The target is a DUF1841 family protein from Pseudomonadaceae, possibly just one domain of it. Its binding site spans helices and loops, with many acidic side chains, several arginines and patches of nonpolar surface. Our binder is a nanobody.

Target sequence: MQEHDERDEDEGFAEAALIQAIENQLESGDPATAQAVYNKLTLVGHEREDTLRLMALVLAWEIRQMMREQRPFDRERYEQALRALPELPEDDDKSDLAEMPDQ

Starting nanobody: QVQLVESGGGMVQPGGSLRLSCAASGFTSELYRSSWVRRAPGKGPEWVSTIREIPPKISYAESVEGRFTISRDNAKNTLYLQMNSLKPEDTALYYCAKRNLFSTRPGGVYWGQGTQVTVSS

A model of the two together, with the target as the first chain:
């Protein structure tokens, strides 16, 4: 049986799961910031799908920081990053270097 | 299956130019951060440049800013690095890398095999 890199197959699934999480936040009203940011972005002309995608990118970013730093999800940092949309959080482009395969 | 293939490397004199290409296939989302990273002989990896589509953002390492230009052709699913005013210090194996912006794991970067750039008199 061919060995499979589960990371490669799960990428589309990861986007859908993050979008669903944002939709759940909007439906539940928790955090209230999610609905406020959604309304702001759509009122200035971002389409629904693009808005959800931007919010999902912020959520993904906070989850990566949580995992990298081995700490609980930082709700305040997440909500601050949502409020900064459509500007995404500063991304550490250099962080990927530690994961470069050895030759 | 995801694949990144770099090309366009070669030997060039100082002051010369090269354009690197990275052909991408098998990617299921267009929301990726794409980067060039290089590894000089005897040194660790060095980040060179990053481009992302949403929102559009391009960034460069200080050592290459003003000389290198990253770009993308979405119709060809290809990433480029235009390298001008090349210096011997730019000699390295150049890799393209892509990370899905929706990945929640630290890590999960796809790498190509690299293309060699050699700048010497």

Nothing here comes from the bench: all structures and effects on binding are computed. Each step tries one swap on the template, meaning the best design so far. Residues are numbered sequentially along each chain, not by an antibody scheme.

## Step 1: R33H

Problem: What happens to binding if we go with R33H in CDR1?

Solution: Nothing really; predicted binding is roughly unchanged. R33 forms salt bridges with the target's D91, D93 and D96, while histidine finds no lasting partner. Those bridges may be worth less than they look, though a new one between binder R105 and target D10 could compensate. We keep R33.

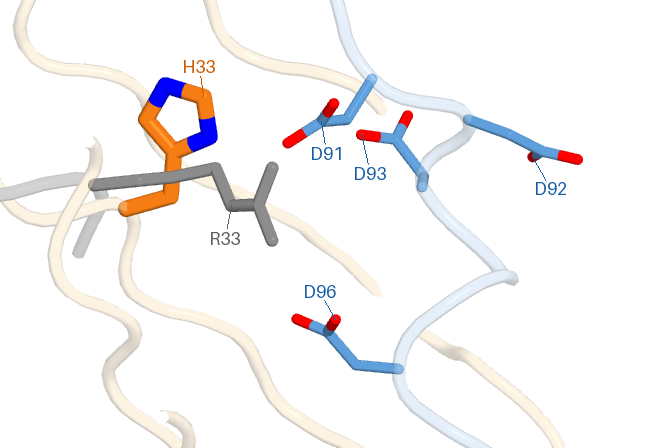
R33H beside target D91, D93 and D96, with the old side chain gray, the new one orange and target residues blue. The close-ups each come from a single predicted structure, whose polar contacts are dashed; the text counts only contacts that most of the models share.

## Step 2: R52H

Problem: Gain, loss or no change from R52H in CDR2?

Solution: No change is predicted. R52 only grazes the target's L88 and D91, and histidine makes no steady contact, so there is probably little to lose. The template stands.

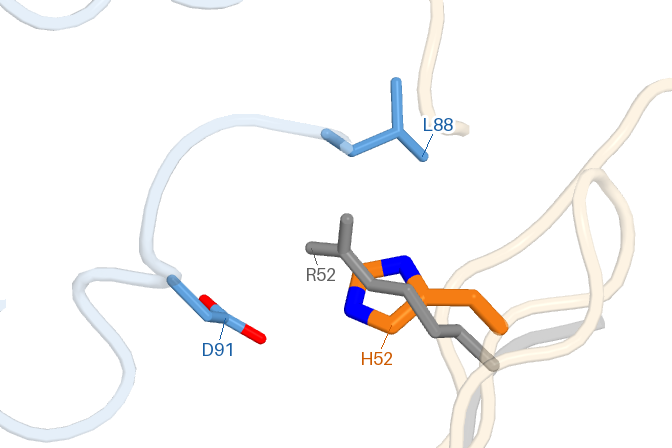
R52H with target L88 and D91.

## Step 3: L31Y

Problem: Does L31Y in CDR1 make the binder–target association less stable?

Solution: No, the modelled association becomes more stable. Leucine rests against the target's R53; tyrosine keeps that contact and also reaches L57. Covering this extra nonpolar surface plausibly explains the gain. Y31 enters the template.

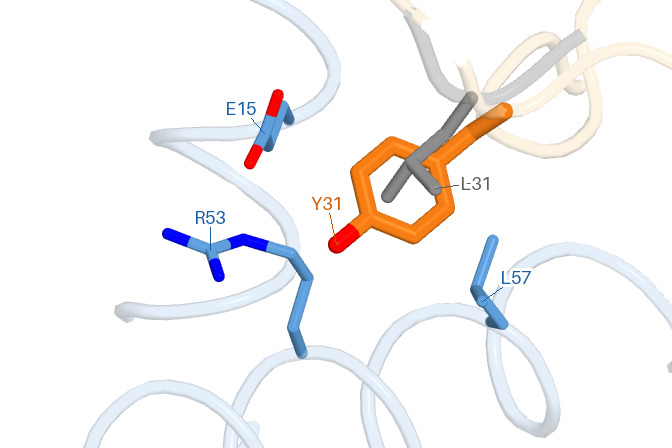
L31Y with target E15, R53 and L57.

## Step 4: F102V

Problem: What happens to binding with F102V in CDR3?

Solution: Predicted binding gets weaker. Phenylalanine nestles among the target's E15, L18, R53, A56 and L57, whereas valine reaches only E15 and L57. It seems too small to fill this pocket between helices, so F102 stays.

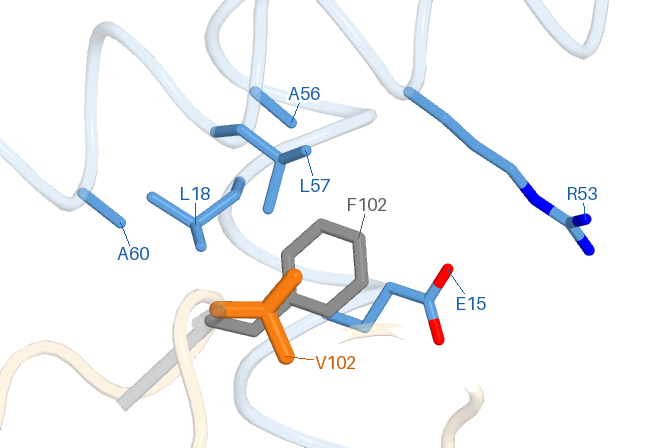
F102V among target E15, L18, R53, A56 and L57.

## Step 5: P55V

Problem: Is P55V in CDR2 a gain, a loss or neither?

Solution: A predicted gain. Both side chains lie against the target's L88, so the local contacts do not explain it. Elsewhere, binder Y110 gains a hydrogen bond to the backbone of target D8; perhaps removing proline lets the binder settle differently. We carry V55 forward.

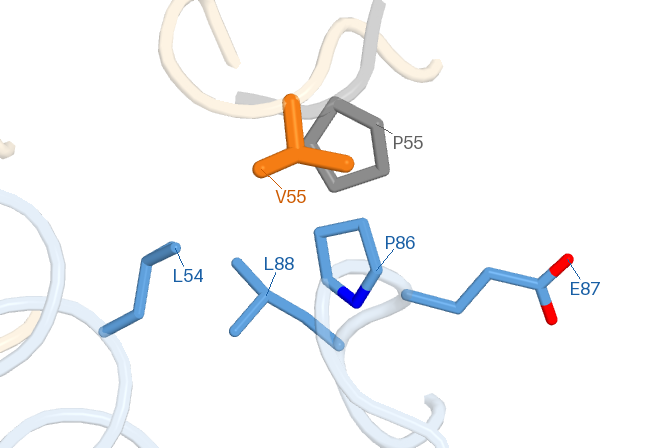
P55V near target L54, P86 and L88.

## Step 6: S103Q

Problem: Does S103Q in CDR3 destabilize the association?

Solution: No, computed stability is about the same. Either residue hydrogen-bonds to the target's R64 through its own backbone, which may be why the side chain matters little. We retain S103.

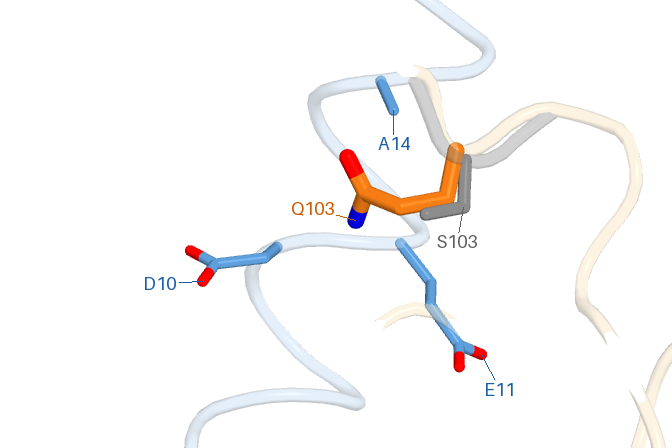
S103Q near target D10, E11 and A14.

## Step 7: L101V

Problem: What happens if we choose L101V in CDR3?

Solution: Predicted binding gets much weaker. The backbone of L101 hydrogen-bonds to the target's R64; valine loses that bond and leans on target L57 instead. Binder Y31 loses its own contact with L57, and binder V109 and Y110 lose hydrogen bonds to target R7 and D8, respectively. Valine branches close to the backbone and may distort the loop. L101 stays.

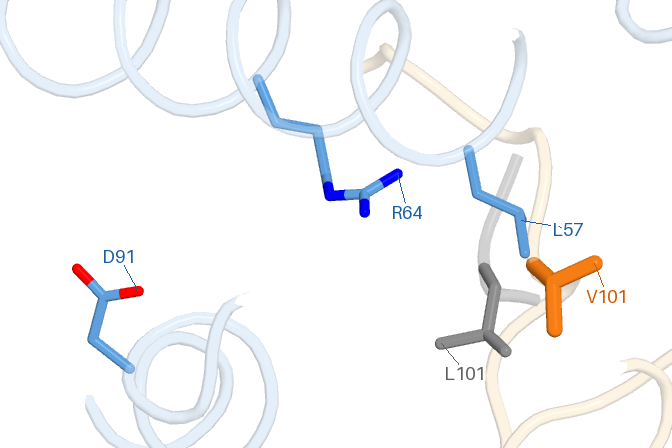
L101V with target L57, R64 and D91.

## Step 8: R33E

Problem: Gain, loss or no change from R33E in CDR1?

Solution: No change in predicted binding. In this template, R33 forms salt bridges with the target's D91 and D96 and a hydrogen bond with S95. Glutamate gives these up and puts a negative charge beside the same aspartates. We would expect a penalty, and the contacts do not explain its absence. The template keeps R33.

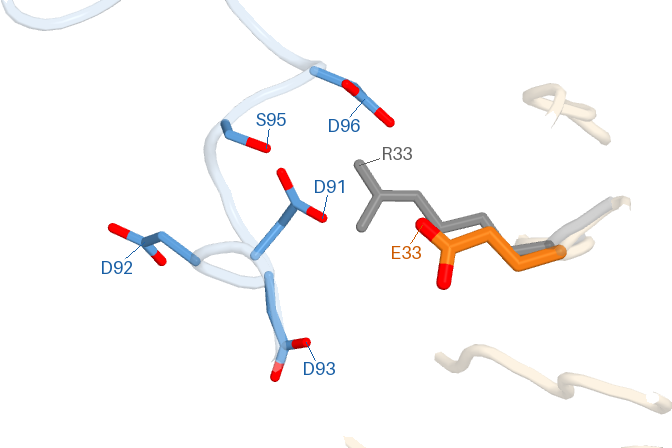
R33E beside target D91, S95 and D96.

## Step 9: Y110L

Problem: Does Y110L in CDR3 make the association less stable?

Solution: Yes, it is predicted to be less stable. Tyrosine lies against the target's R7 and E11, and hydrogen-bonds to E11 and the backbone of D8. Leucine holds none of these contacts, presumably for lack of the ring's reach and its hydroxyl. We keep Y110.

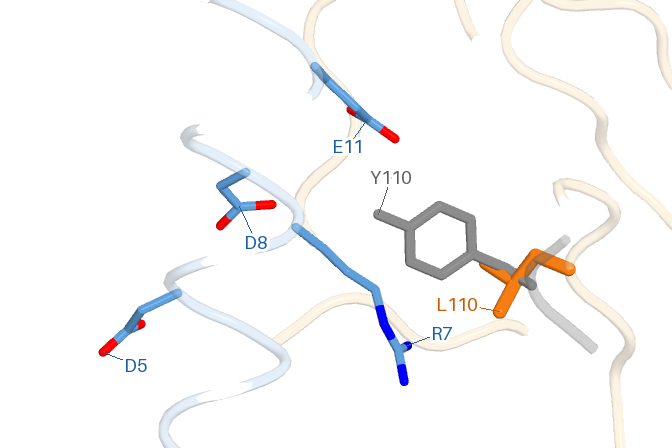
Y110L with target R7, D8 and E11.

## Step 10: Y32K

Problem: How does binding respond to Y32K in CDR1?

Solution: Computed binding weakens. Tyrosine both touches and hydrogen-bonds to the target's E11. Lysine could in principle pair with that glutamate, yet makes no lasting contact, perhaps because its flexible, charged tip is content in water. Y32 remains.

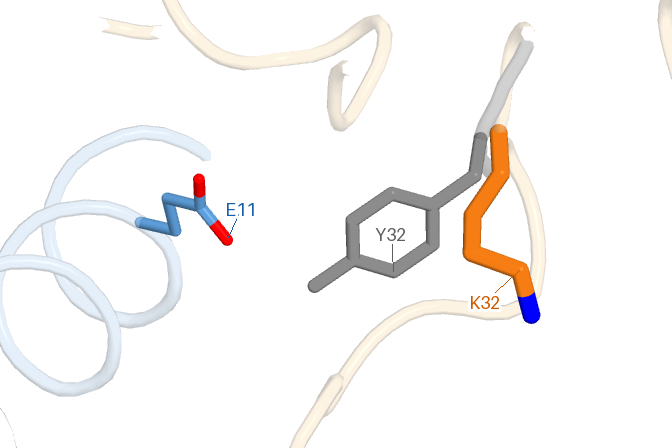
Y32K beside target E11.

## Step 11: R33T

Problem: Do we gain, lose or stay level with R33T in CDR1?

Solution: We gain, by prediction. Threonine gives up arginine's bonds to the target's D91, S95 and D96 and merely brushes D91. Its neighbors move in: binder R52 forms a salt bridge with target D91, binder W47 hydrogen-bonds to target D93, and binder R99 meets target D92. Since histidine and glutamate bring no gain here, threonine's smaller size may be what allows a better fit. T33 joins the template.

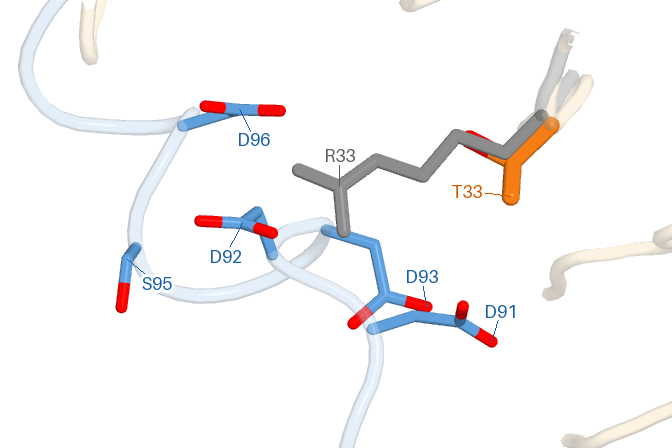
R33T beside target D91, D92, D93, S95 and D96.

## Step 12: Y31V

Problem: Is the association less stable with Y31V in CDR1?

Solution: No, modelled stability is about the same. Valine loses the target's R53 but still touches L57, which binder I54 now contacts too. The starting leucine touches only R53, suggesting that L57 is the partner that counts. We keep Y31.

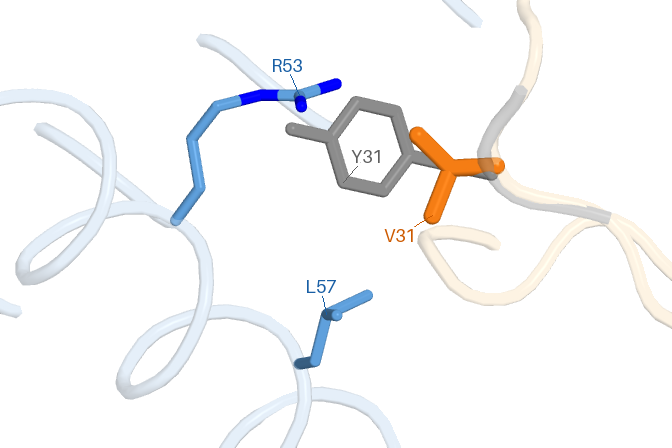
Y31V with target R53 and L57.

## Step 13: P106G

Problem: What happens to binding if we go with P106G in CDR3?

Solution: Very little, according to the prediction. Proline and glycine each just skim the target's E99, and the loop appears to tolerate the added flexibility. P106 stays.

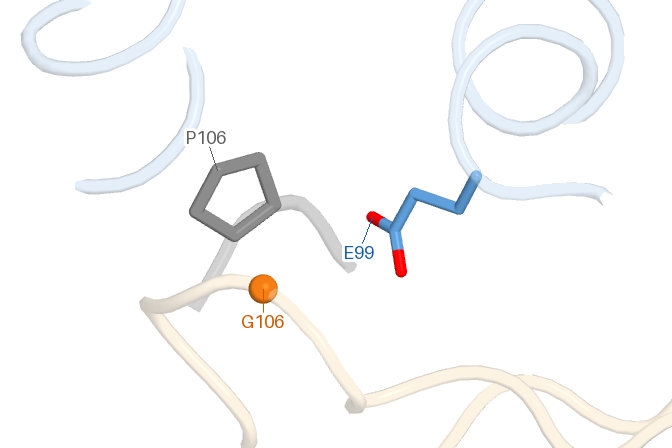
P106G near target E99, with the old binder overlaid on the new pose.

## Step 14: N100H

Problem: Gain, loss or no change from N100H in CDR3?

Solution: No computed change. Histidine stays against the target's E11 but lacks asparagine's hydrogen bond to it. That bond may be dispensable, since binder Y32 and Y110 also engage this glutamate. We retain N100.

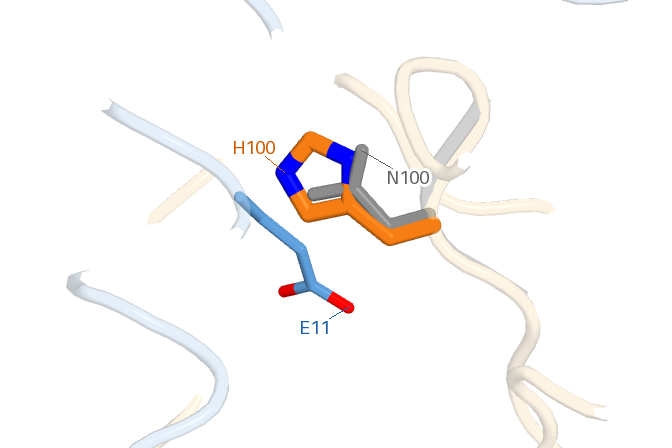
N100H beside target E11.

## Step 15: F102H

Problem: Does F102H in CDR3 make the association less stable?

Solution: Yes, predicted stability falls. Histidine still touches the target's E15, L18, A56 and L57, and trades packing against R53 for a hydrogen bond to its backbone. Meanwhile, binder Y32 loses its hydrogen bond to target E11. Taken with the valine result, this suggests that the pocket prefers a side chain both large and nonpolar. F102 stays.

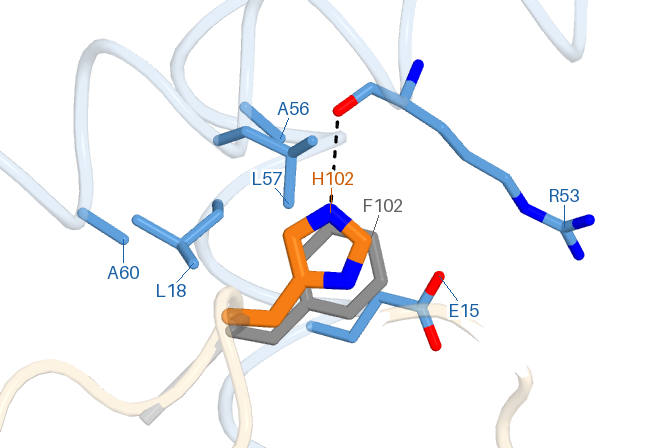
F102H among target E15, L18, R53, A56 and L57.

## Step 16: T104I

Problem: What does T104I in CDR3 do to binding?

Solution: Predicted binding is roughly unchanged. Both residues sit against the target's L18, A60 and I63, so their shared branched shape may be enough. The template keeps T104.

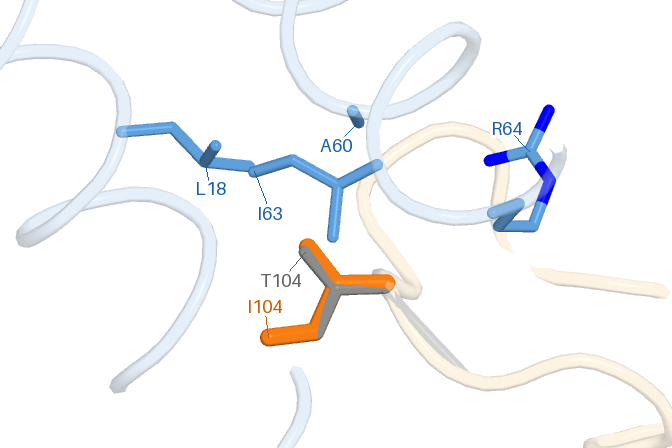
T104I with target L18, A60 and I63.

## The design and its interface

The best design overall is L31Y+R33T+P55V, predicted to bind far better than the start.

Final nanobody: QVQLVESGGGMVQPGGSLRLSCAASGFTSEYYTSSWVRRAPGKGPEWVSTIREIVPKISYAESVEGRFTISRDNAKNTLYLQMNSLKPEDTALYYCAKRNLFSTRPGGVYWGQGTQVTVSS

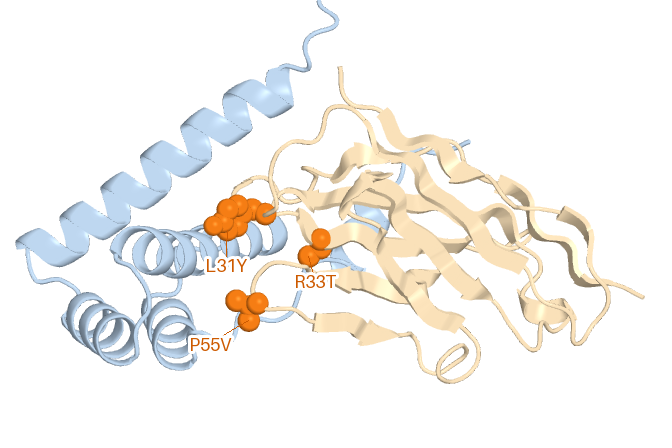
The whole final complex, with the target pale blue, the binder pale orange and the side chains changed by L31Y+R33T+P55V as orange spheres.

So what does this target want? In the binder's CDR3, the predictions favor a large nonpolar ring at 102 to fill the pocket between helices, and leucine at 101, with its backbone bonded to target R64. They favor tyrosines at binder positions 32 and 110, facing the acidic helix around target E11. Binder position 31 does well with tyrosine or valine touching target L57, position 55 with valine against target L88, and position 33 with a small, neutral threonine. The binder's framework residues V37, P45, W47 and W111 also cover the patch around target L97 and M100, though no swap tests them.

The predictions tolerate the swaps tried at binder positions 100, 103, 104 and 106. R52H is tolerated too, but is tried only before R52 gains its salt bridge. They argue most strongly against valine at 101, and also against a smaller or more polar residue at 102, lysine at 32 and leucine at 110. Acidic as the site is, they favor well-fitted side chains over positive charge placed at binder positions 32 or 33.